# A helical minibinder for the mannose transporter subunit IIB

The binder covered a helical patch of isoleucine, threonine and leucine side chains, bordered by charged residues and loops, on subunit IIB of the mannose-specific phosphotransferase system (PTS) transporter from Bacillota.

Target sequence: MIILTRVDHRLLHGQVAFSWTQAIGADCILIANDDVPKNEIRKTTIKLAKPQGVKLVIKSIQDSISALQSGVTDKYKLFIVVESIKDAYALAKACPEIKHINLGGIKAKEGTRSLGKAVNVLREEEELLKQLLAEQVEVEIRQVPADKKVAAKEVL

Starting binder, 64 residues: SKLVDEIYNTTKDMFEDFVKENSEKFIKALFRRLIKAILKEEGKKASEKEIQEMVEELYSKFTN

This is the structural model for those sequences.
Amino acid sequence: MIILTRVDHRLLHGQVAFSWTQAIGADCILIANDDVPKNEIRKTTIKLAKPQGVKLVIKSIQDSISALQSGVTDKYKLFIVVESIKDAYALAKACPEIKHINLGGIKAKEGTRSLGKAVNVLREEEELLKQLLAEQVEVEIRQVPADKKVAAKEVL
Amino acid sequence: SKLVDEIYNTTKDMFEDFVKENSEKFIKALFRRLIKAILKEEGKKASEKEIQEMVEELYSKFTN
Repeated sequence: MIILTRVDHRLLHGQVAFSWTQAIGADCILIANDDVPKNEIRKTTIKLAKPQGVKLVIKSIQDSISALQSGVTDKYKLFIVVESIKDAYALAKACPEIKHINLGGIKAKEGTRSLGKAVNVLREEEELLKQLLAEQVEVEIRQVPADKKVAAKEVL
Repeated sequence: SKLVDEIYNTTKDMFEDFVKENSEKFIKALFRRLIKAILKEEGKKASEKEIQEMVEELYSKFTN
């Protein structure tokens, strides 16, 4: 069962990894990303951040979609982490069971608008979020579980 | 070194705030664990002195 899908440009890191995994009661983490499976430094860094007692799986976006659609992950309390809104959108469009997306961290760059303290989005990414909201996907903004949830529909 | 440069460039976004928020001792311990894991994955060997030099170089890149 998919518990949460988080967008974080740092993917899985430090105290954020432990706090979210614990808060949602996840027993499996899926890192869905097209670079990490073939990038040994990123892969090793993420493996070192894995909480004890939690399964970690690293797959491309397409392999993640295939795994989710096959039902092979249904037995887990699954926490999905992606690095971008585009990747979260791709997963949510292919997997209707993704109903809750947390925007945790997206770095500011040229052309972005701030939606919150650590969440900066391009106009194109805003449109993807609006489509997800129209499809009844909850989209919310928090860096850590203890932060006040800010619904994305209130700031778009 | 080349390896330290690759690690820094690959991980700088991930660690830049984390390094500022934690003690030097804690960060260097994490970097040591990371460097050892990458060396093992690449089938490379390094002395404890060489590993410590890489830890110091990596920490310097994040703090300078």

All structures and effects on binding described here were computed, not measured.

In the starting design, the binder's first helix lay against target Ile41, Arg42 and Thr45 and formed a salt bridge with target Lys107. Its second helix covered target Ile41, Thr44, Thr45 and Leu48 and approached Glu40. Each candidate carried one substitution and was compared with the reference, meaning the best design up to that point.

## The first helix and the loop beyond it

The first candidate had aspartate in place of binder Asn22, a loop residue with no lasting target contact. Predicted binding was weaker, and the starting design remained the reference. The complex could not be modelled with confidence, so no contacts were available to explain the loss.

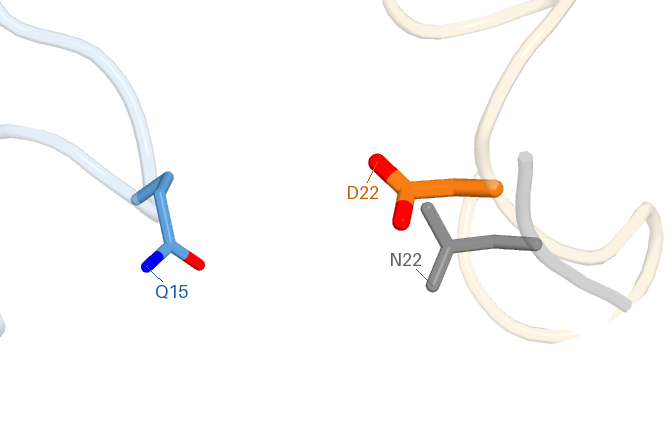
Aspartate (orange) in place of binder Asn22 (gray), with target Gln15 in blue. Here and below, any dashes link polar atoms that lie close in one sampled model; the text follows the consensus of the predictions, so the two can differ.

Leucine was then put in place of binder Phe15, which rested against target Thr45. This was predicted to strengthen binding, and the candidate became the reference. Leu15 kept the Thr45 contact, while binder Thr11, Met14 and Phe18 gained contacts with target Thr45, Ile46 and Gly14, respectively. The smaller hydrophobic side chain may have let the helix settle closer to the target.

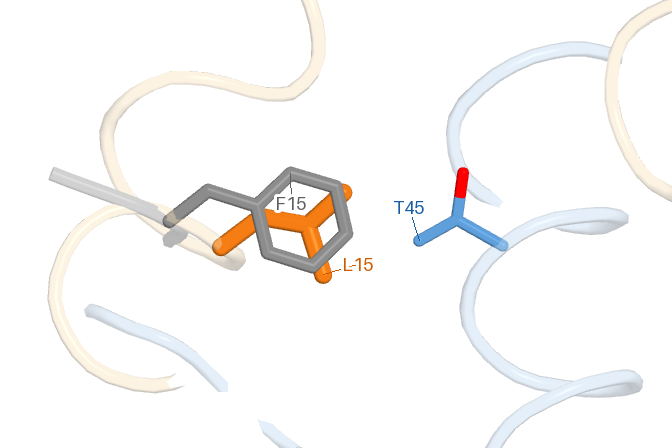
Leucine in place of binder Phe15, with target Thr45.

Serine in place of binder Ile7 altered a residue that only grazed target Ile41 in the reference. The candidate ranked far worse and had no reliable bound arrangement. So light a contact hardly explained the loss; the isoleucine may also have supported the binder's own fold.

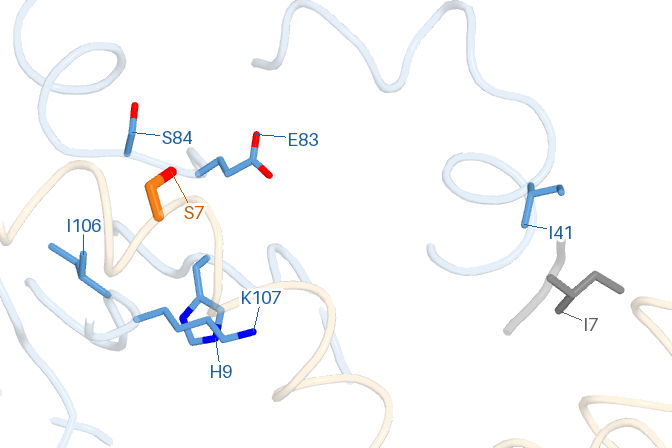
Serine in place of binder Ile7, laid onto the reference pose, with target residues including His9, Ile41 and Lys107.

Binder Met14 nestled against target Arg42, Thr45 and Ile46. With tyrosine in its place, predicted binding was weaker. The binder's placement became uncertain, perhaps because a rigid ring could not follow a surface that flexible methionine had fitted.

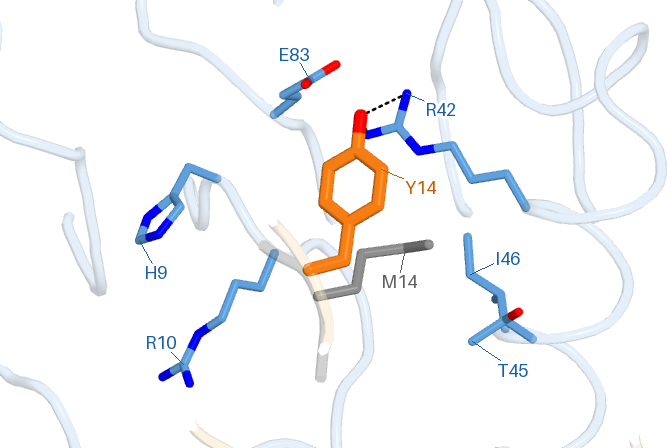
Tyrosine in place of binder Met14, with target residues including Arg42, Thr45 and Ile46.

Another candidate carried histidine in place of binder Phe18, which lay against target Gly14. Predicted binding was essentially unchanged, and the reference was retained. Histidine brushed target His13, Gly14 and Gln15, suggesting that one ring served about as well as the other.

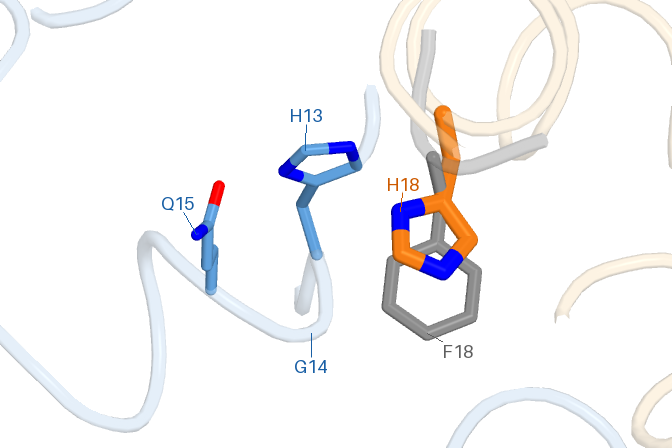
Histidine in place of binder Phe18, with target His13, Gly14 and Gln15.

Valine went in place of binder Glu21, which had no persistent partner on the target. The candidate ranked worse. Valine found no partner either, so the contacts gave no explanation, although its lower tendency to form helices may have mattered.

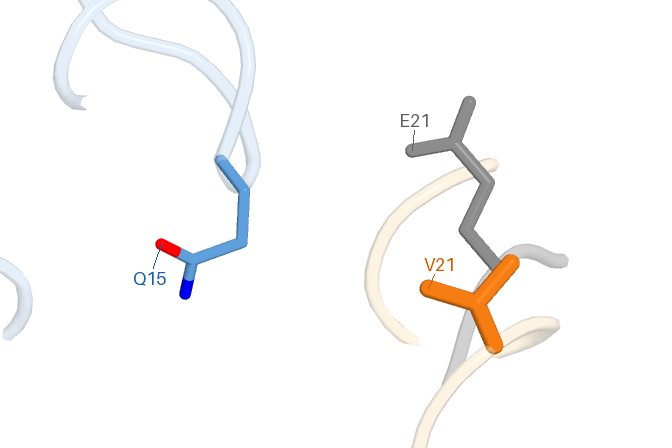
Valine in place of binder Glu21, with target Gln15.

Binder Asp13 formed a salt bridge with target Lys107. Tryptophan in its place was predicted to weaken binding greatly. No dependable model of the complex emerged, but a bulky neutral ring could not have preserved the charge pair, a likely source of the loss.

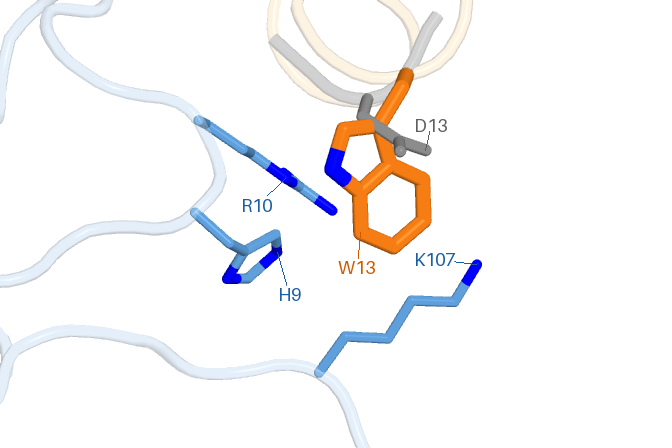
Tryptophan in place of binder Asp13, with target His9, Arg10 and Lys107.

## Both helices along the target's helical patch

Tyrosine was tried in place of binder Glu6, which leaned on target Ile41. Predicted binding was weaker. Tyrosine touched the same residue, leaving the cause unclear; a charged side chain may simply have suited this position near the start of the helix.

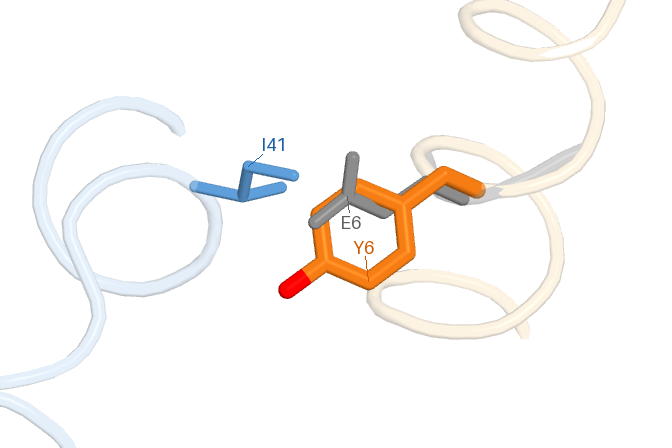
Tyrosine in place of binder Glu6, with target Ile41.

On the second helix, lysine took the place of binder Ile38, another neighbour of target Ile41. This candidate ranked far worse and could not be placed reliably on the target. Bringing a charge into a contact between two hydrophobic side chains was probably costly, since charged groups resist losing their surrounding water.

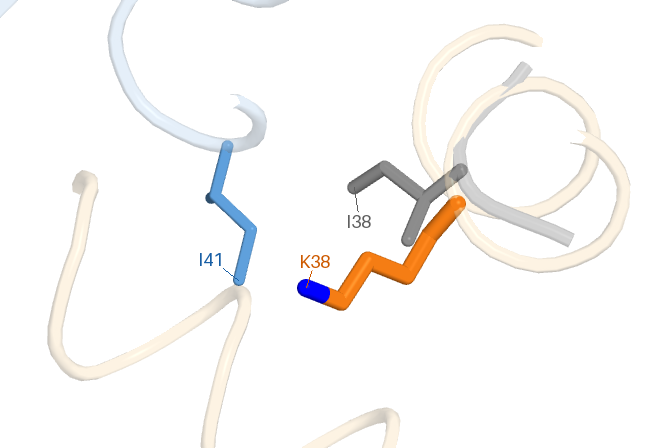
Lysine in place of binder Ile38, laid onto the reference pose, with target Ile41.

Glutamate in place of binder Asp13 lengthened the partner of target Lys107 by one carbon. Predicted binding was far weaker, and the bound arrangement was uncertain. Since both glutamate and tryptophan fared poorly, the position appeared to need aspartate's short reach, with negative charge alone being insufficient.

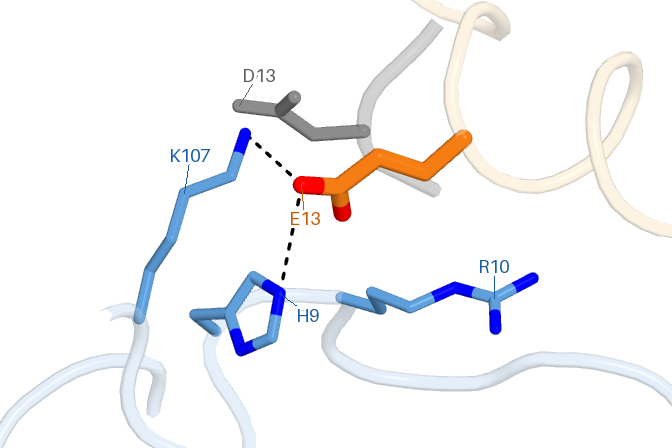
Glutamate in place of binder Asp13, with target His9, Arg10 and Lys107.

Binder Ala37 made glancing contact with target Thr44. The candidate with aspartate in its place ranked worse. Aspartate lightly touched target Thr44 and Leu48; elsewhere, binder Asp13 gained a backbone hydrogen bond to target Arg10, and binder Met14 lost contact with target Arg42. That lost packing, or a charge beside the nonpolar leucine, may have outweighed the new bond.

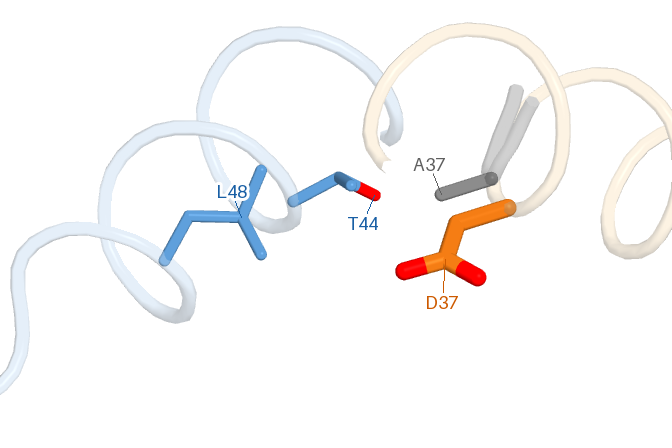
Aspartate in place of binder Ala37, with target Thr44 and Leu48.

Phenylalanine in place of binder Ile7 enlarged the side chain that skimmed target Ile41. The substitution was predicted to weaken binding sharply, and it left no trustworthy picture of the contacts. Taken with the serine result, this suggested a need for isoleucine's particular size and shape as well as its hydrophobicity.

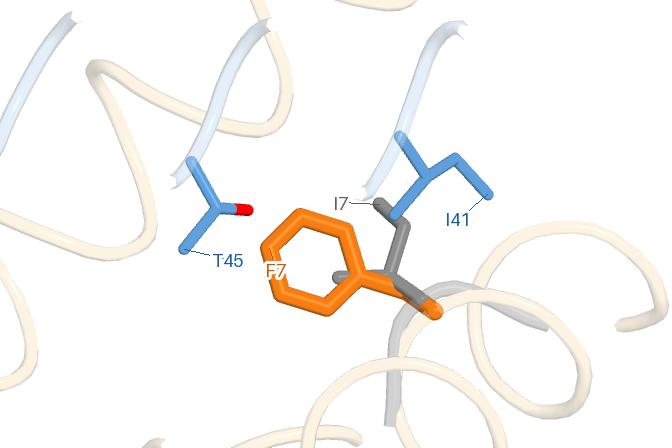
Phenylalanine in place of binder Ile7, with target Ile41 and Thr45.

## The middle and end of the first helix

Aspartate was put in place of binder Phe18, whose ring covered target Gly14. Predicted binding was far stronger, and this candidate, which also carried Leu15, became the reference. Aspartate made only light contact with target His13 and Gly14, too little to explain so large a gain. Because histidine had made no real difference, small size or negative charge probably mattered, plausibly suiting the target loop that held Arg10 and His13.

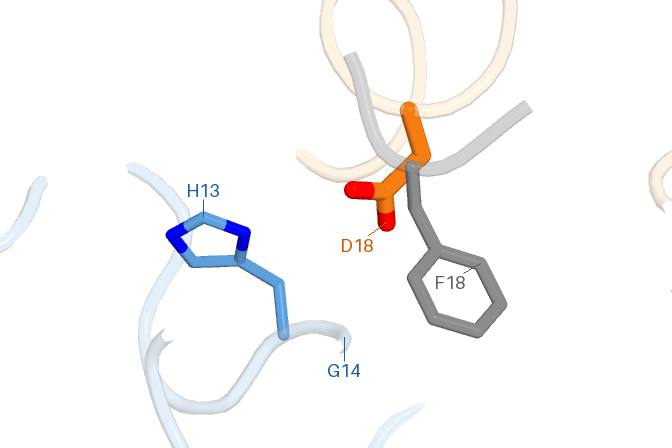
Aspartate in place of binder Phe18, with target His13 and Gly14.

In this reference, binder Glu16 formed a salt bridge with target Lys107. Glutamine in its place ranked worse. The neutral amide held no steady contact with the target despite its similar size, which pointed to the charge as the useful feature.

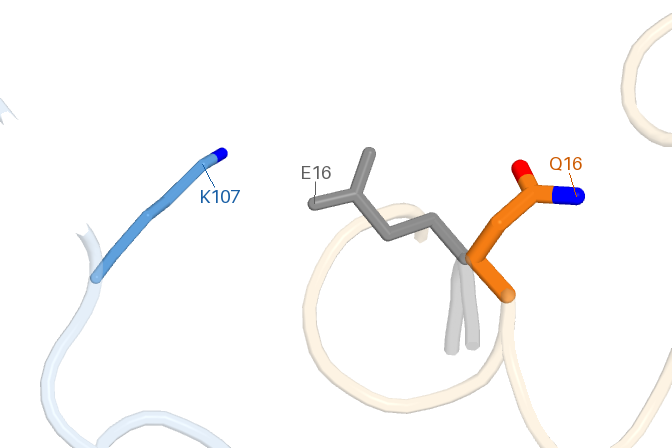
Glutamine in place of binder Glu16, with target Lys107.

Next came tryptophan in place of binder Met14, which still lay against target Arg42, Thr45 and Ile46. Predicted binding was much weaker, and the binder's position was unresolved. As with tyrosine, a broad ring probably fitted poorly where a slender chain had been.

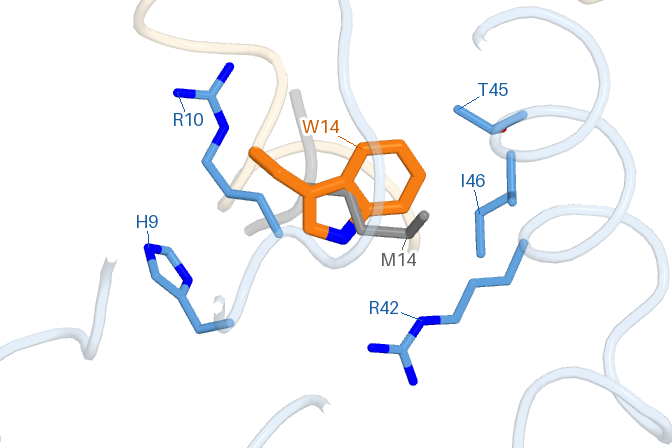
Tryptophan in place of binder Met14, with target residues including Arg42, Thr45 and Ile46.

## The end of the second helix

Tyrosine went in place of binder Glu41, which sat against target Glu40, a residue of the same charge. The candidate ranked better and became the reference. Tyrosine kept the Glu40 contact, binder Ile7 settled more firmly on target Ile41, and binder Ile38 reached target Glu40, while binder Leu34 lost contact with target Thr45. Removing the repulsion while preserving the packing was the likely benefit.

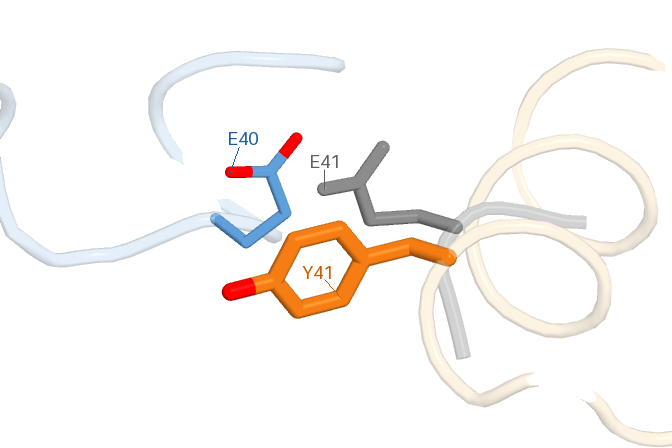
Tyrosine in place of binder Glu41, with target Glu40.

## The whole interface

The best design combined leucine in place of Phe15, aspartate in place of Phe18 and tyrosine in place of Glu41. Its predicted binding was far stronger than that of the starting design, and its interface was modelled with confidence.

Final binder: SKLVDEIYNTTKDMLEDDVKENSEKFIKALFRRLIKAILKYEGKKASEKEIQEMVEELYSKFTN

In this complex, binder Asp18 formed hydrogen bonds with target His13 and the backbone of Gly14, and binder Asp17 made a salt bridge with target Arg10. Binder Leu30, Arg33 and Leu34 covered target Leu48, although these three positions, like Asp17, were never varied.

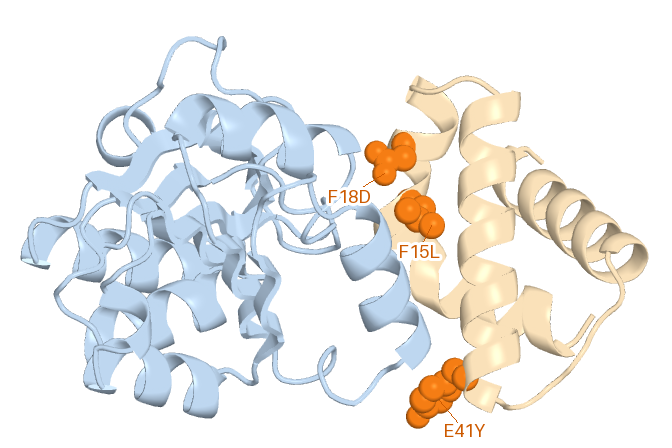
The final complex, with the target pale blue, the binder pale orange and the side chains that differed from the start as orange spheres.

Against the target's helical patch, the predictions favored nonaromatic hydrophobic side chains on the binder: isoleucine at positions 7 and 38 beside target Ile41, and flexible methionine at 14 and leucine at 15 over target Thr45. Toward the target's loops they favored acids, with aspartate at 13 and glutamate at 16 facing target Lys107, and aspartate at 18 beside target His13 and Gly14. Opposite target Glu40, they preferred neutral tyrosine to a like charge at binder position 41.

The predictions argued against aromatic rings at binder positions 7, 13 and 14, a small polar residue at 7, a longer acid at 13, loss of the charge at 16, and an acid at 37 or a base at 38. They also favored keeping binder Glu6, Glu21 and Asn22 over the alternatives tried, even though target contacts did not explain why.